# A minibinder against a bacterial DUF7674 protein

The binder covered a mostly helical face of a bacterial DUF7674 domain-containing protein, where a patch of aromatic and aliphatic side chains lay beside an acidic rim and a short polar loop. The structures and binding effects here were model predictions, and experiments might show something different.

Target sequence: MSTWRRKALESFRDLRQQFEQSDTTIYEVFFDLLPRVQAAHARGDIPELQRIYDFAQWCFRQKSEDLWNAAGVAFYEHLVDEPTTLSQIPRWLQPDVFEGCTGLFESRLEPAQFRELCESYSKRHENHGV

Starting binder, 87 residues: SYYEKYKGMSKEELFAKGRELLKQVKELHREAKENPGANTEERRARYEELREQIEALVERMQEQDESIHIILVEVLEEALERLRREL

Modelled complex:
């Protein structure tokens, strides 16, 4: 079992059958996690949100292009597609992840929306690690 | 037709349908790998039904020009081809 499959299984045991298939790609995992993160935000499920965002951030920080690209284009990029997840980006994305995804966010948002996102992010993170 | 059914679906509904079909393709593929030669006529009929649904969905998704749909289409088409080869 690959490293990312073991990592995913630690957080998402209900997806075990999917992870154990040798032809399952990391993109397929994120296809499942997108609606899950939206539902978790809607119901305020903090443990579920922590599992999903921790897994996505782990993938994004890996040296493997397959992992960081999938986290970017199949998960983070689409957080701006719904108002609920868009508003939560400043709370849930660590600074290195946010910075790494700004190009993706800018490509999907109108200029004013992107500026507002960046301002909201800065406000939430100002004066915390000066 | 499946296309007419999909025509009325939102982007979110189309995505959910694509994920559902992908799971069905992979389930049939696993069954075929685990029990080669069993129920071959039934499996081919299930494959043809899935192929028809997926082809209609892909046509509808390509009209949407949504990036996550493009990624899903690539995964669906690869999974469907792998199943075809197994059967």
């Amino acid at each position: 079992m690959s490293t990312w499959r073991r990592k995913a299984l630690e957080s998402f045991r209900d997806l075990r059958q999917q992870f154990e298939q040798s032809d399952t790609t990391i993109y397929e995992v994120f296809f499942d996690l997108l609606p899950r993160v939206q539902a978790a935000h809607a119901r305020g499920d903090i443990p579920e949100l922590q599992r999903i965002y921790d897994f996505a951030q782990w993938c994004f920080r890996q040296k493997s292009e397959d992992l960081w690209n999938a986290a970017g284009v199949a998960f983070y990029e689409h957080l701006v597609d719904e108002p609920t997840t868009l508003s939560q980006i400043p709370r849930w994305l660590q600074p290195d992840v946010f910075e790494g995804c700004t190009g993706l966010f800018e490509s999907r948002l109108e200029p004013a929306q992107f500026r507002e996102l960046c301002e909201s992010y800065s406000k939430r993170h100002e004066n915390h690690g000066v | 037709s499946y296309y007419e059914k999909y025509k009325g679906m939102s982007k979110e509904e189309l995505f959910a349908k694509g994920r559902e079909l992908l799971k069905q393709v992979k389930e049939l593929h696993r069954e075929a790998k685990e029990n080669p030669g069993a129920n071959t006529e039934e499996r081919r009929a299930r494959y043809e039904e899935l192929r028809e649904q997926i082809e209609a969905l892909v046509e509808r998704m390509q009209e949407q020009d949504e990036s996550i749909h493009i990624i899903l289409v690539e995964v669906l088409e690869e999974a469907l081809e792998r199943l075809r080869r197994e059967l």

The binder met this face with helices 2 and 4. Each design was compared with its parent, the best design up to that point, and only changes that improved on the parent were carried forward.

## The acidic rim and the aromatic patch

The first design was R19L/K23R, in helix 2. The binder's Arg19 had packed on the target's Phe31, hydrogen-bonded to its backbone and formed a salt bridge with Asp32, which binder Lys23 only grazed. The double mutation was predicted to compromise affinity. The model could not place this binder with confidence. Leucine cannot pair with a carboxylate, a plausible cause, though the two changes were not separated.

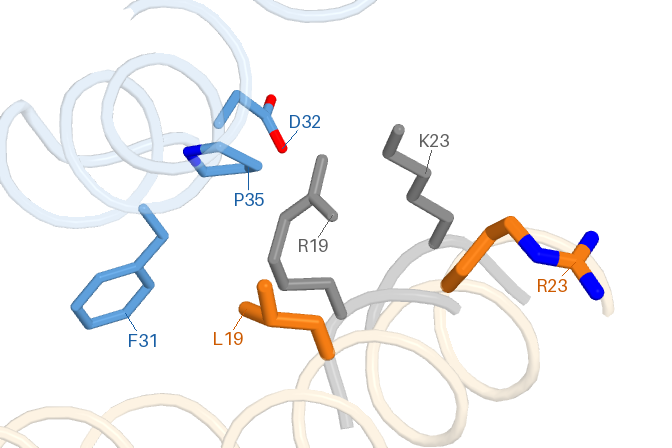
R19L/K23R near target Phe31, Asp32 and Pro35, with old side chains in gray, new ones in orange and target residues in blue. In every panel, a dashed line is a polar contact in that particular model; only those that persist from model to model count as bonds in the text.

V75F changed a helix 4 valine that had rested against the target's Glu28 and Phe31. It was computed to be favorable for binding and became the parent. Phe75 packed on Thr25, Tyr27 and Phe31, while binder Arg30 gained a hydrogen bond to target Gln21. The ring probably covered aromatic surface beyond the valine's reach.

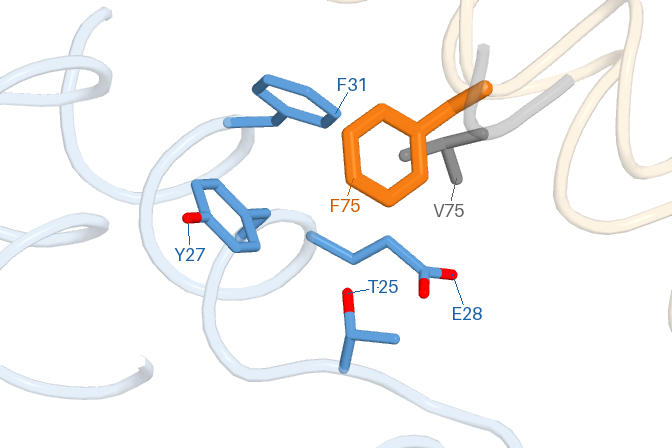
V75F with target Thr25, Tyr27, Glu28 and Phe31.

K26E replaced a helix 2 lysine that had hydrogen-bonded to the backbone of target Asp23 and both packed and formed a salt bridge with Glu28. Against the target, this form performed far worse than the parent in the prediction. No reliable pose emerged, probably because an attraction to the acidic rim had become a repulsion.

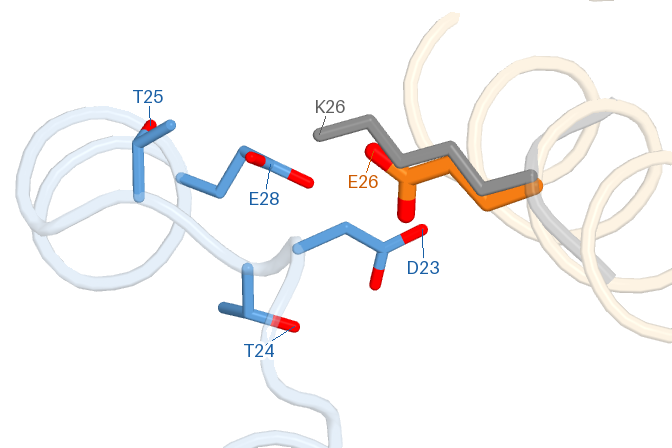
K26E laid onto the parent's pose, near target Asp23, Thr25 and Glu28.

K23E lay one turn away, where the parent's lysine formed a salt bridge with target Asp32. After this change, the binder was expected to bind far more loosely. Its placement was uncertain, and a carboxylate facing Asp32 and nearby Glu28 was the likely trouble.

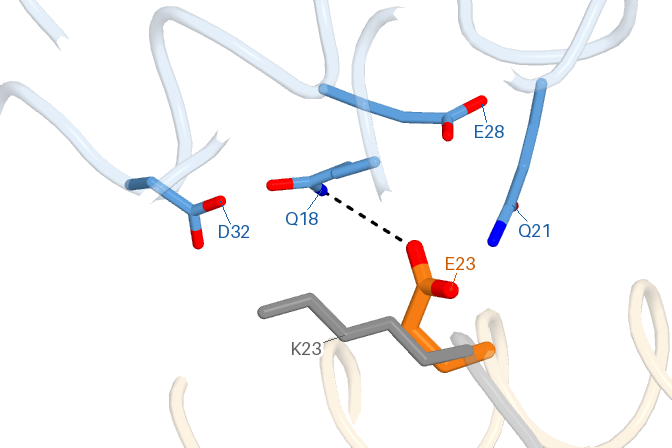
K23E with target Gln18, Gln21, Glu28 and Asp32.

## The hydrophobic contacts of helices 4 and 2

I68Y altered a helix 4 isoleucine that had nestled against the target's Phe31, Ala74 and His78. The mutation compromised predicted affinity. Tyr68 retained only His78, suggesting that the long, flat ring fitted this spot less well than a compact branched chain.

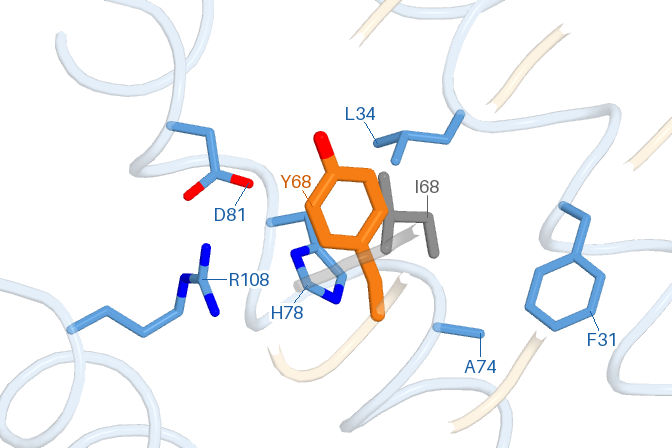
I68Y among target Phe31, Leu34, Ala74 and His78.

L72I swapped a helix 4 leucine lying on target Phe31 for its isomer. The change was modelled as favorable for binding and joined V75F in the parent. Ile72 still touched Phe31, and binder Leu22 now reached it too. The different branching may have let both helices settle around the ring.

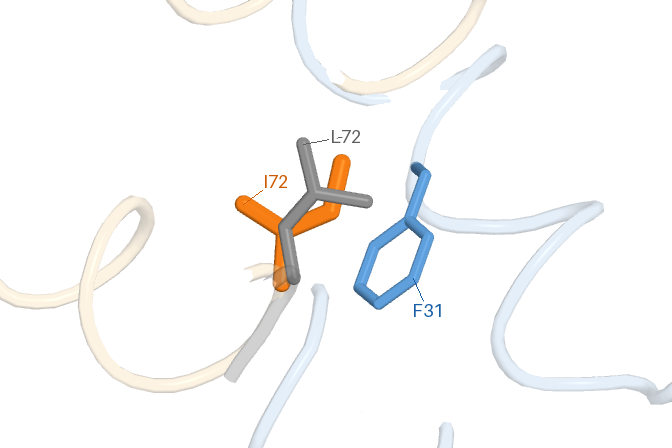
L72I beside target Phe31.

L22K/I72V changed both of those residues: Leu22 in helix 2 had packed on target Glu28 and Phe31, and Ile72 on Phe31. This form was predicted to perform far worse than the parent. It had no dependable binding pose. A charge beside the ring, a shorter side chain over it, or both could have disrupted the packing.

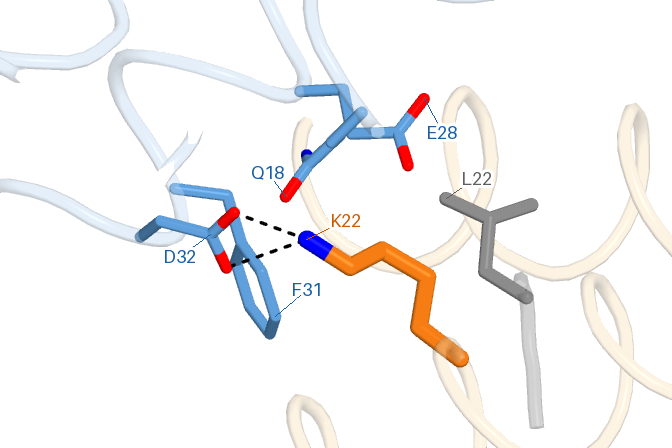
The L22K change of L22K/I72V, near target Glu28, Phe31 and Asp32.

In F15W/I71Q, the binder's Phe15 (helix 2) had touched target Phe31, and Ile71 (helix 4) had touched Phe31 and Val73. After these changes, the model suggested much looser binding. It settled on no clear pose. The indole may have been too bulky or the amide too polar, but neither could be singled out.

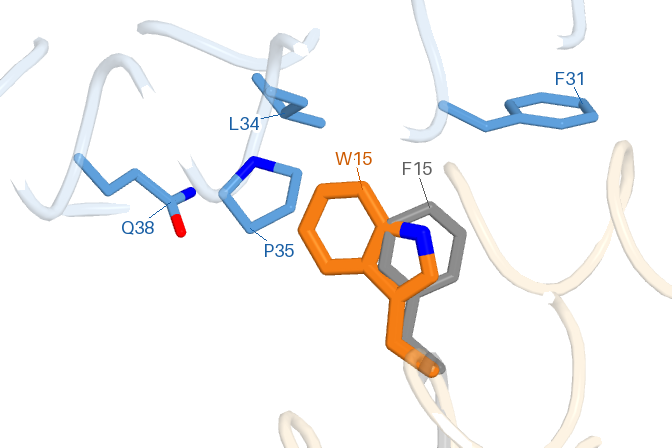
The F15W change of F15W/I71Q laid onto the parent's pose, near target Phe31, Leu34 and Pro35.

I68G removed a side chain that, in this parent, contacted target Phe31, Leu34 and His78. The mutation severely compromised computed affinity. Gly68 only brushed Glu77, His78 and Arg108, and binder Ser67 lost its hydrogen bond to Arg108. Glycine probably left the hydrophobic spot unfilled and may also have loosened the helix.

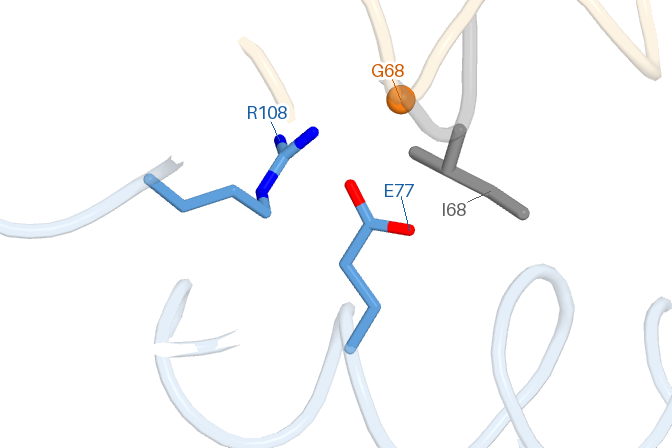
I68G near target Glu77 and Arg108, with the old binder laid onto the new pose.

## The polar loop and the surroundings of Phe31

E27K/R30W lay farther along helix 2. Binder Glu27 had made no lasting contact, while Arg30 had packed on target Gln21 and Asp23, with a hydrogen bond to the first and a salt bridge to the second. The pair was predicted to be strongly favorable for binding, and both changes entered the parent. Trp30 lay across Gln21, Ser22 and Asp23 and hydrogen-bonded to the Glu20 backbone. Lys27 packed on Gln21, and binder Lys23 reached Gln18. Broad indole packing and a more positive charge near the acidic rim could both have helped.

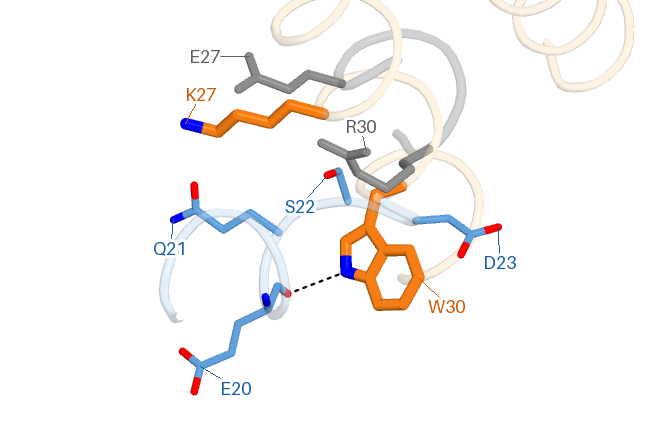
E27K/R30W with target Glu20, Gln21, Ser22 and Asp23.

F75I replaced the helix 4 ring that sat on target Tyr27 and Phe31. Against the target, this form did far worse than the parent in the model. Ile75 touched the same two residues, but binder Leu22, Lys23 and Lys27 each lost a packing contact, even as the start of helix 4 gained some. The smaller side chain may have shifted how the binder sat, consistent with valine also trailing phenylalanine here.

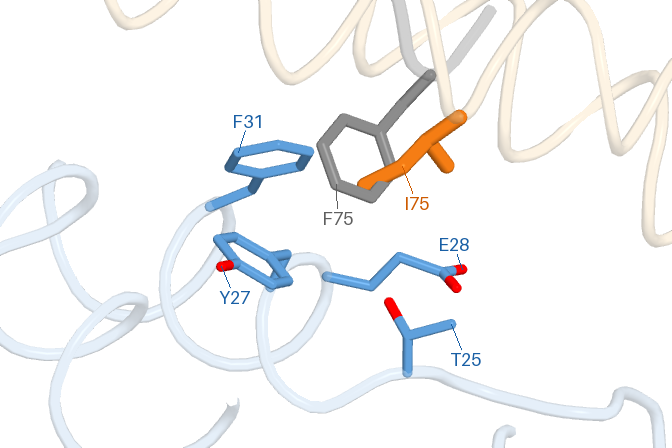
F75I with target Thr25, Tyr27, Glu28 and Phe31.

R19Q changed the binder arginine that packed on target Phe31 and paired with Asp32. After R19Q, the binder was expected to bind much more loosely. Gln19 kept the packing and hydrogen-bonded to Asp32 and the Phe31 backbone, while binder Trp30 slipped off Asp23. Neutral hydrogen bonds apparently could not replace the salt bridge.

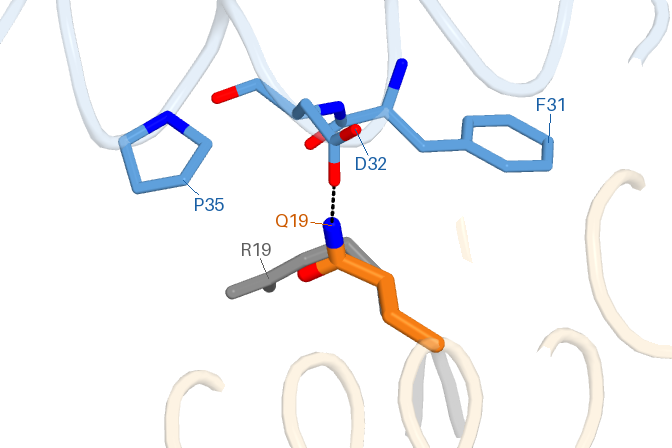
R19Q with target Phe31, Asp32 and Pro35.

E12R/R19V changed the same arginine along with binder Glu12, which had sat close to the like-charged target Glu82. The double mutation was computed to reduce affinity. Arg12 hydrogen-bonded to Gln38, and Val19 kept the Phe31 contact but not the salt bridge, a likely cost. Relieving the repulsion at position 12 may have offset part of the loss, though E12R was not tried alone.

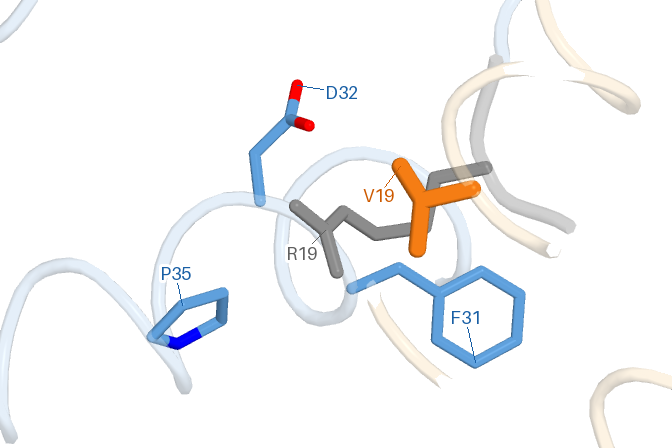
The R19V change of E12R/R19V, with target Phe31, Asp32 and Pro35.

F15W/K26T altered the binder's Phe15, which lay on target Phe31, and Lys26, which held Glu28 and the Asp23 backbone. The pair was highly unfavorable for predicted binding. The model found no convincing pose. Threonine lacked the lysine's reach and charge, but the tryptophan may also have contributed.

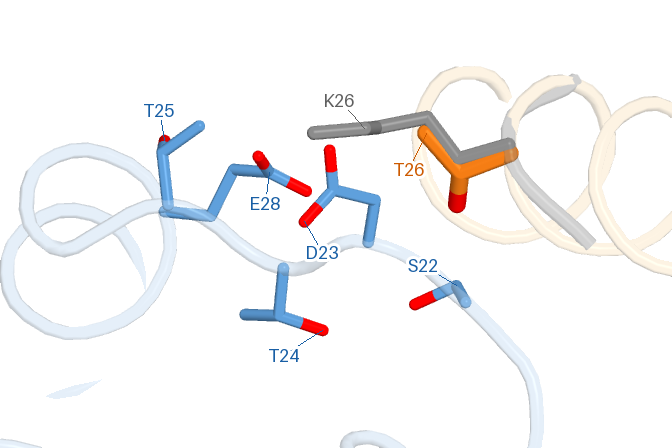
The K26T change of F15W/K26T laid onto the parent's pose, near target Asp23, Thr25 and Glu28.

F15Q changed only the binder phenylalanine resting on target Phe31. This form was modelled as performing far worse than the parent. Gln15 made no consistent contact, and the lost ring-to-ring packing probably explained the drop.

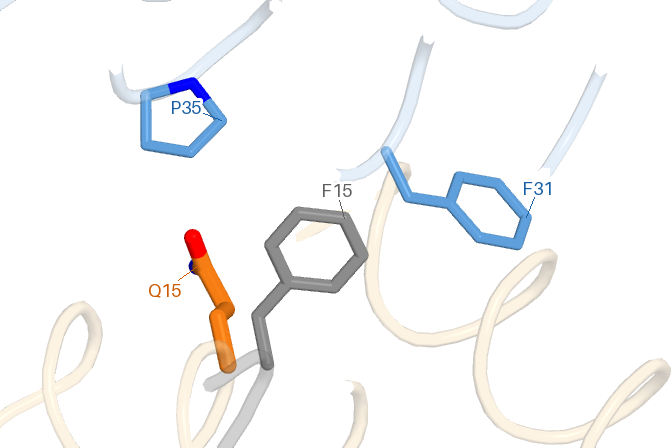
F15Q near target Phe31 and Pro35.

I68P replaced the binder isoleucine, here touching target Phe31 and His78. After I68P, the prediction was for far looser binding. Pro68 merely skimmed His78, Asp81 and Arg108, and binder Ser67, Lys27 and Trp30 each lost a contact. Like tyrosine and glycine, proline failed to pack on Phe31, which likely mattered, and it may also have distorted the start of helix 4.

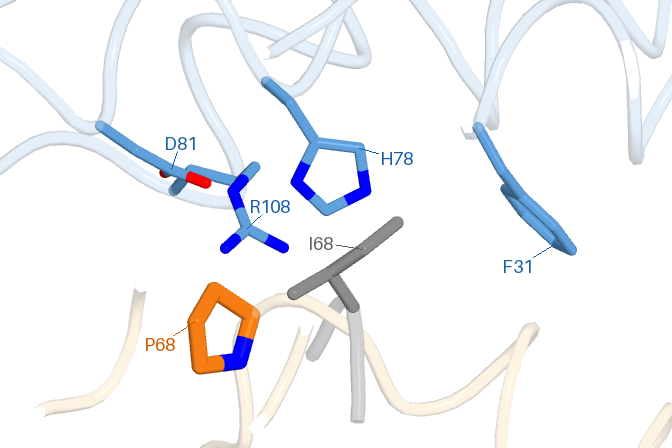
I68P with target Phe31, His78, Asp81 and Arg108.

W30E changed the binder tryptophan that spanned target Gln21 to Asp23 and hydrogen-bonded to the Glu20 backbone. The mutation was predicted to compromise affinity severely. Glu30 touched only Gln21 and Ser22. It probably suffered both from covering less surface and from bringing negative charge near Glu20 and Asp23.

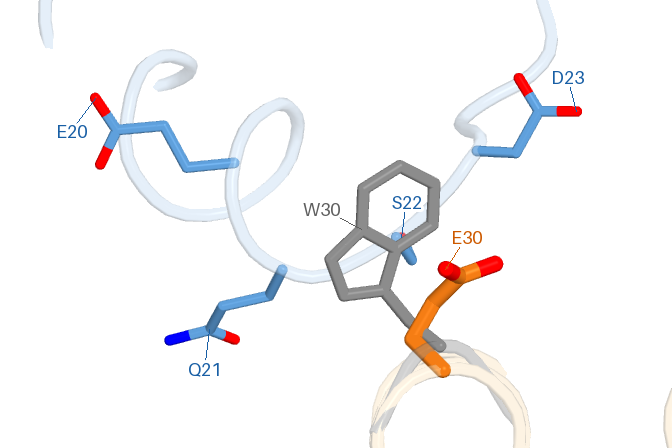
W30E with target Glu20, Gln21, Ser22 and Asp23.

## The interface as a whole

The best design carried E27K/R30W/L72I/V75F. It was predicted to bind far better than the starting binder, with a confidently modelled interface.

Final binder: SYYEKYKGMSKEELFAKGRELLKQVKKLHWEAKENPGANTEERRARYEELREQIEALVERMQEQDESIHIIIVEFLEEALERLRREL

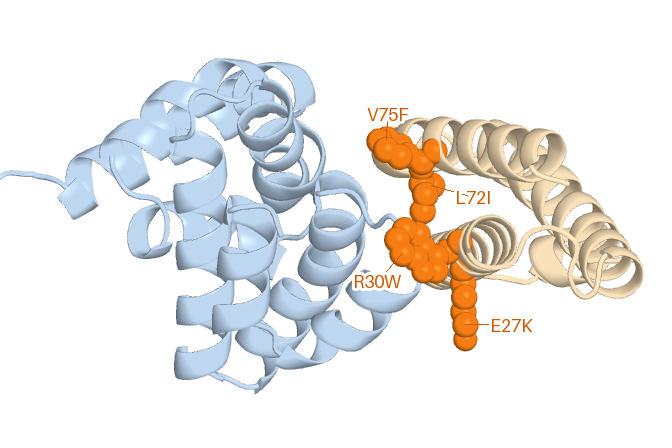
The final complex, with the target in pale blue, the binder in pale orange and side chains that differ from the start as orange spheres.

The predictions favored a close hydrophobic fit around the target's Phe31, supplied by binder Phe15, Leu22, Ile68, Ile71, Ile72 and Phe75. Shape mattered: position 75 did best with an aromatic ring that also met target Tyr27, and positions 68 and 72 with isoleucine. The evidence for Leu22 and Ile71 came only from paired changes.

Along the acidic rim, the predictions favored long, positive side chains, with binder Arg19 and Lys23 facing target Asp32, and Lys26 facing Glu28. At the loop, they favored Trp30 over target Glu20 to Asp23, alongside Lys27, whose own contribution was not isolated. The changes to avoid were acids at binder positions 23, 26 and 30, loss of the charge at 19, polar side chains in the Phe31 cluster, and tyrosine, glycine or proline at 68.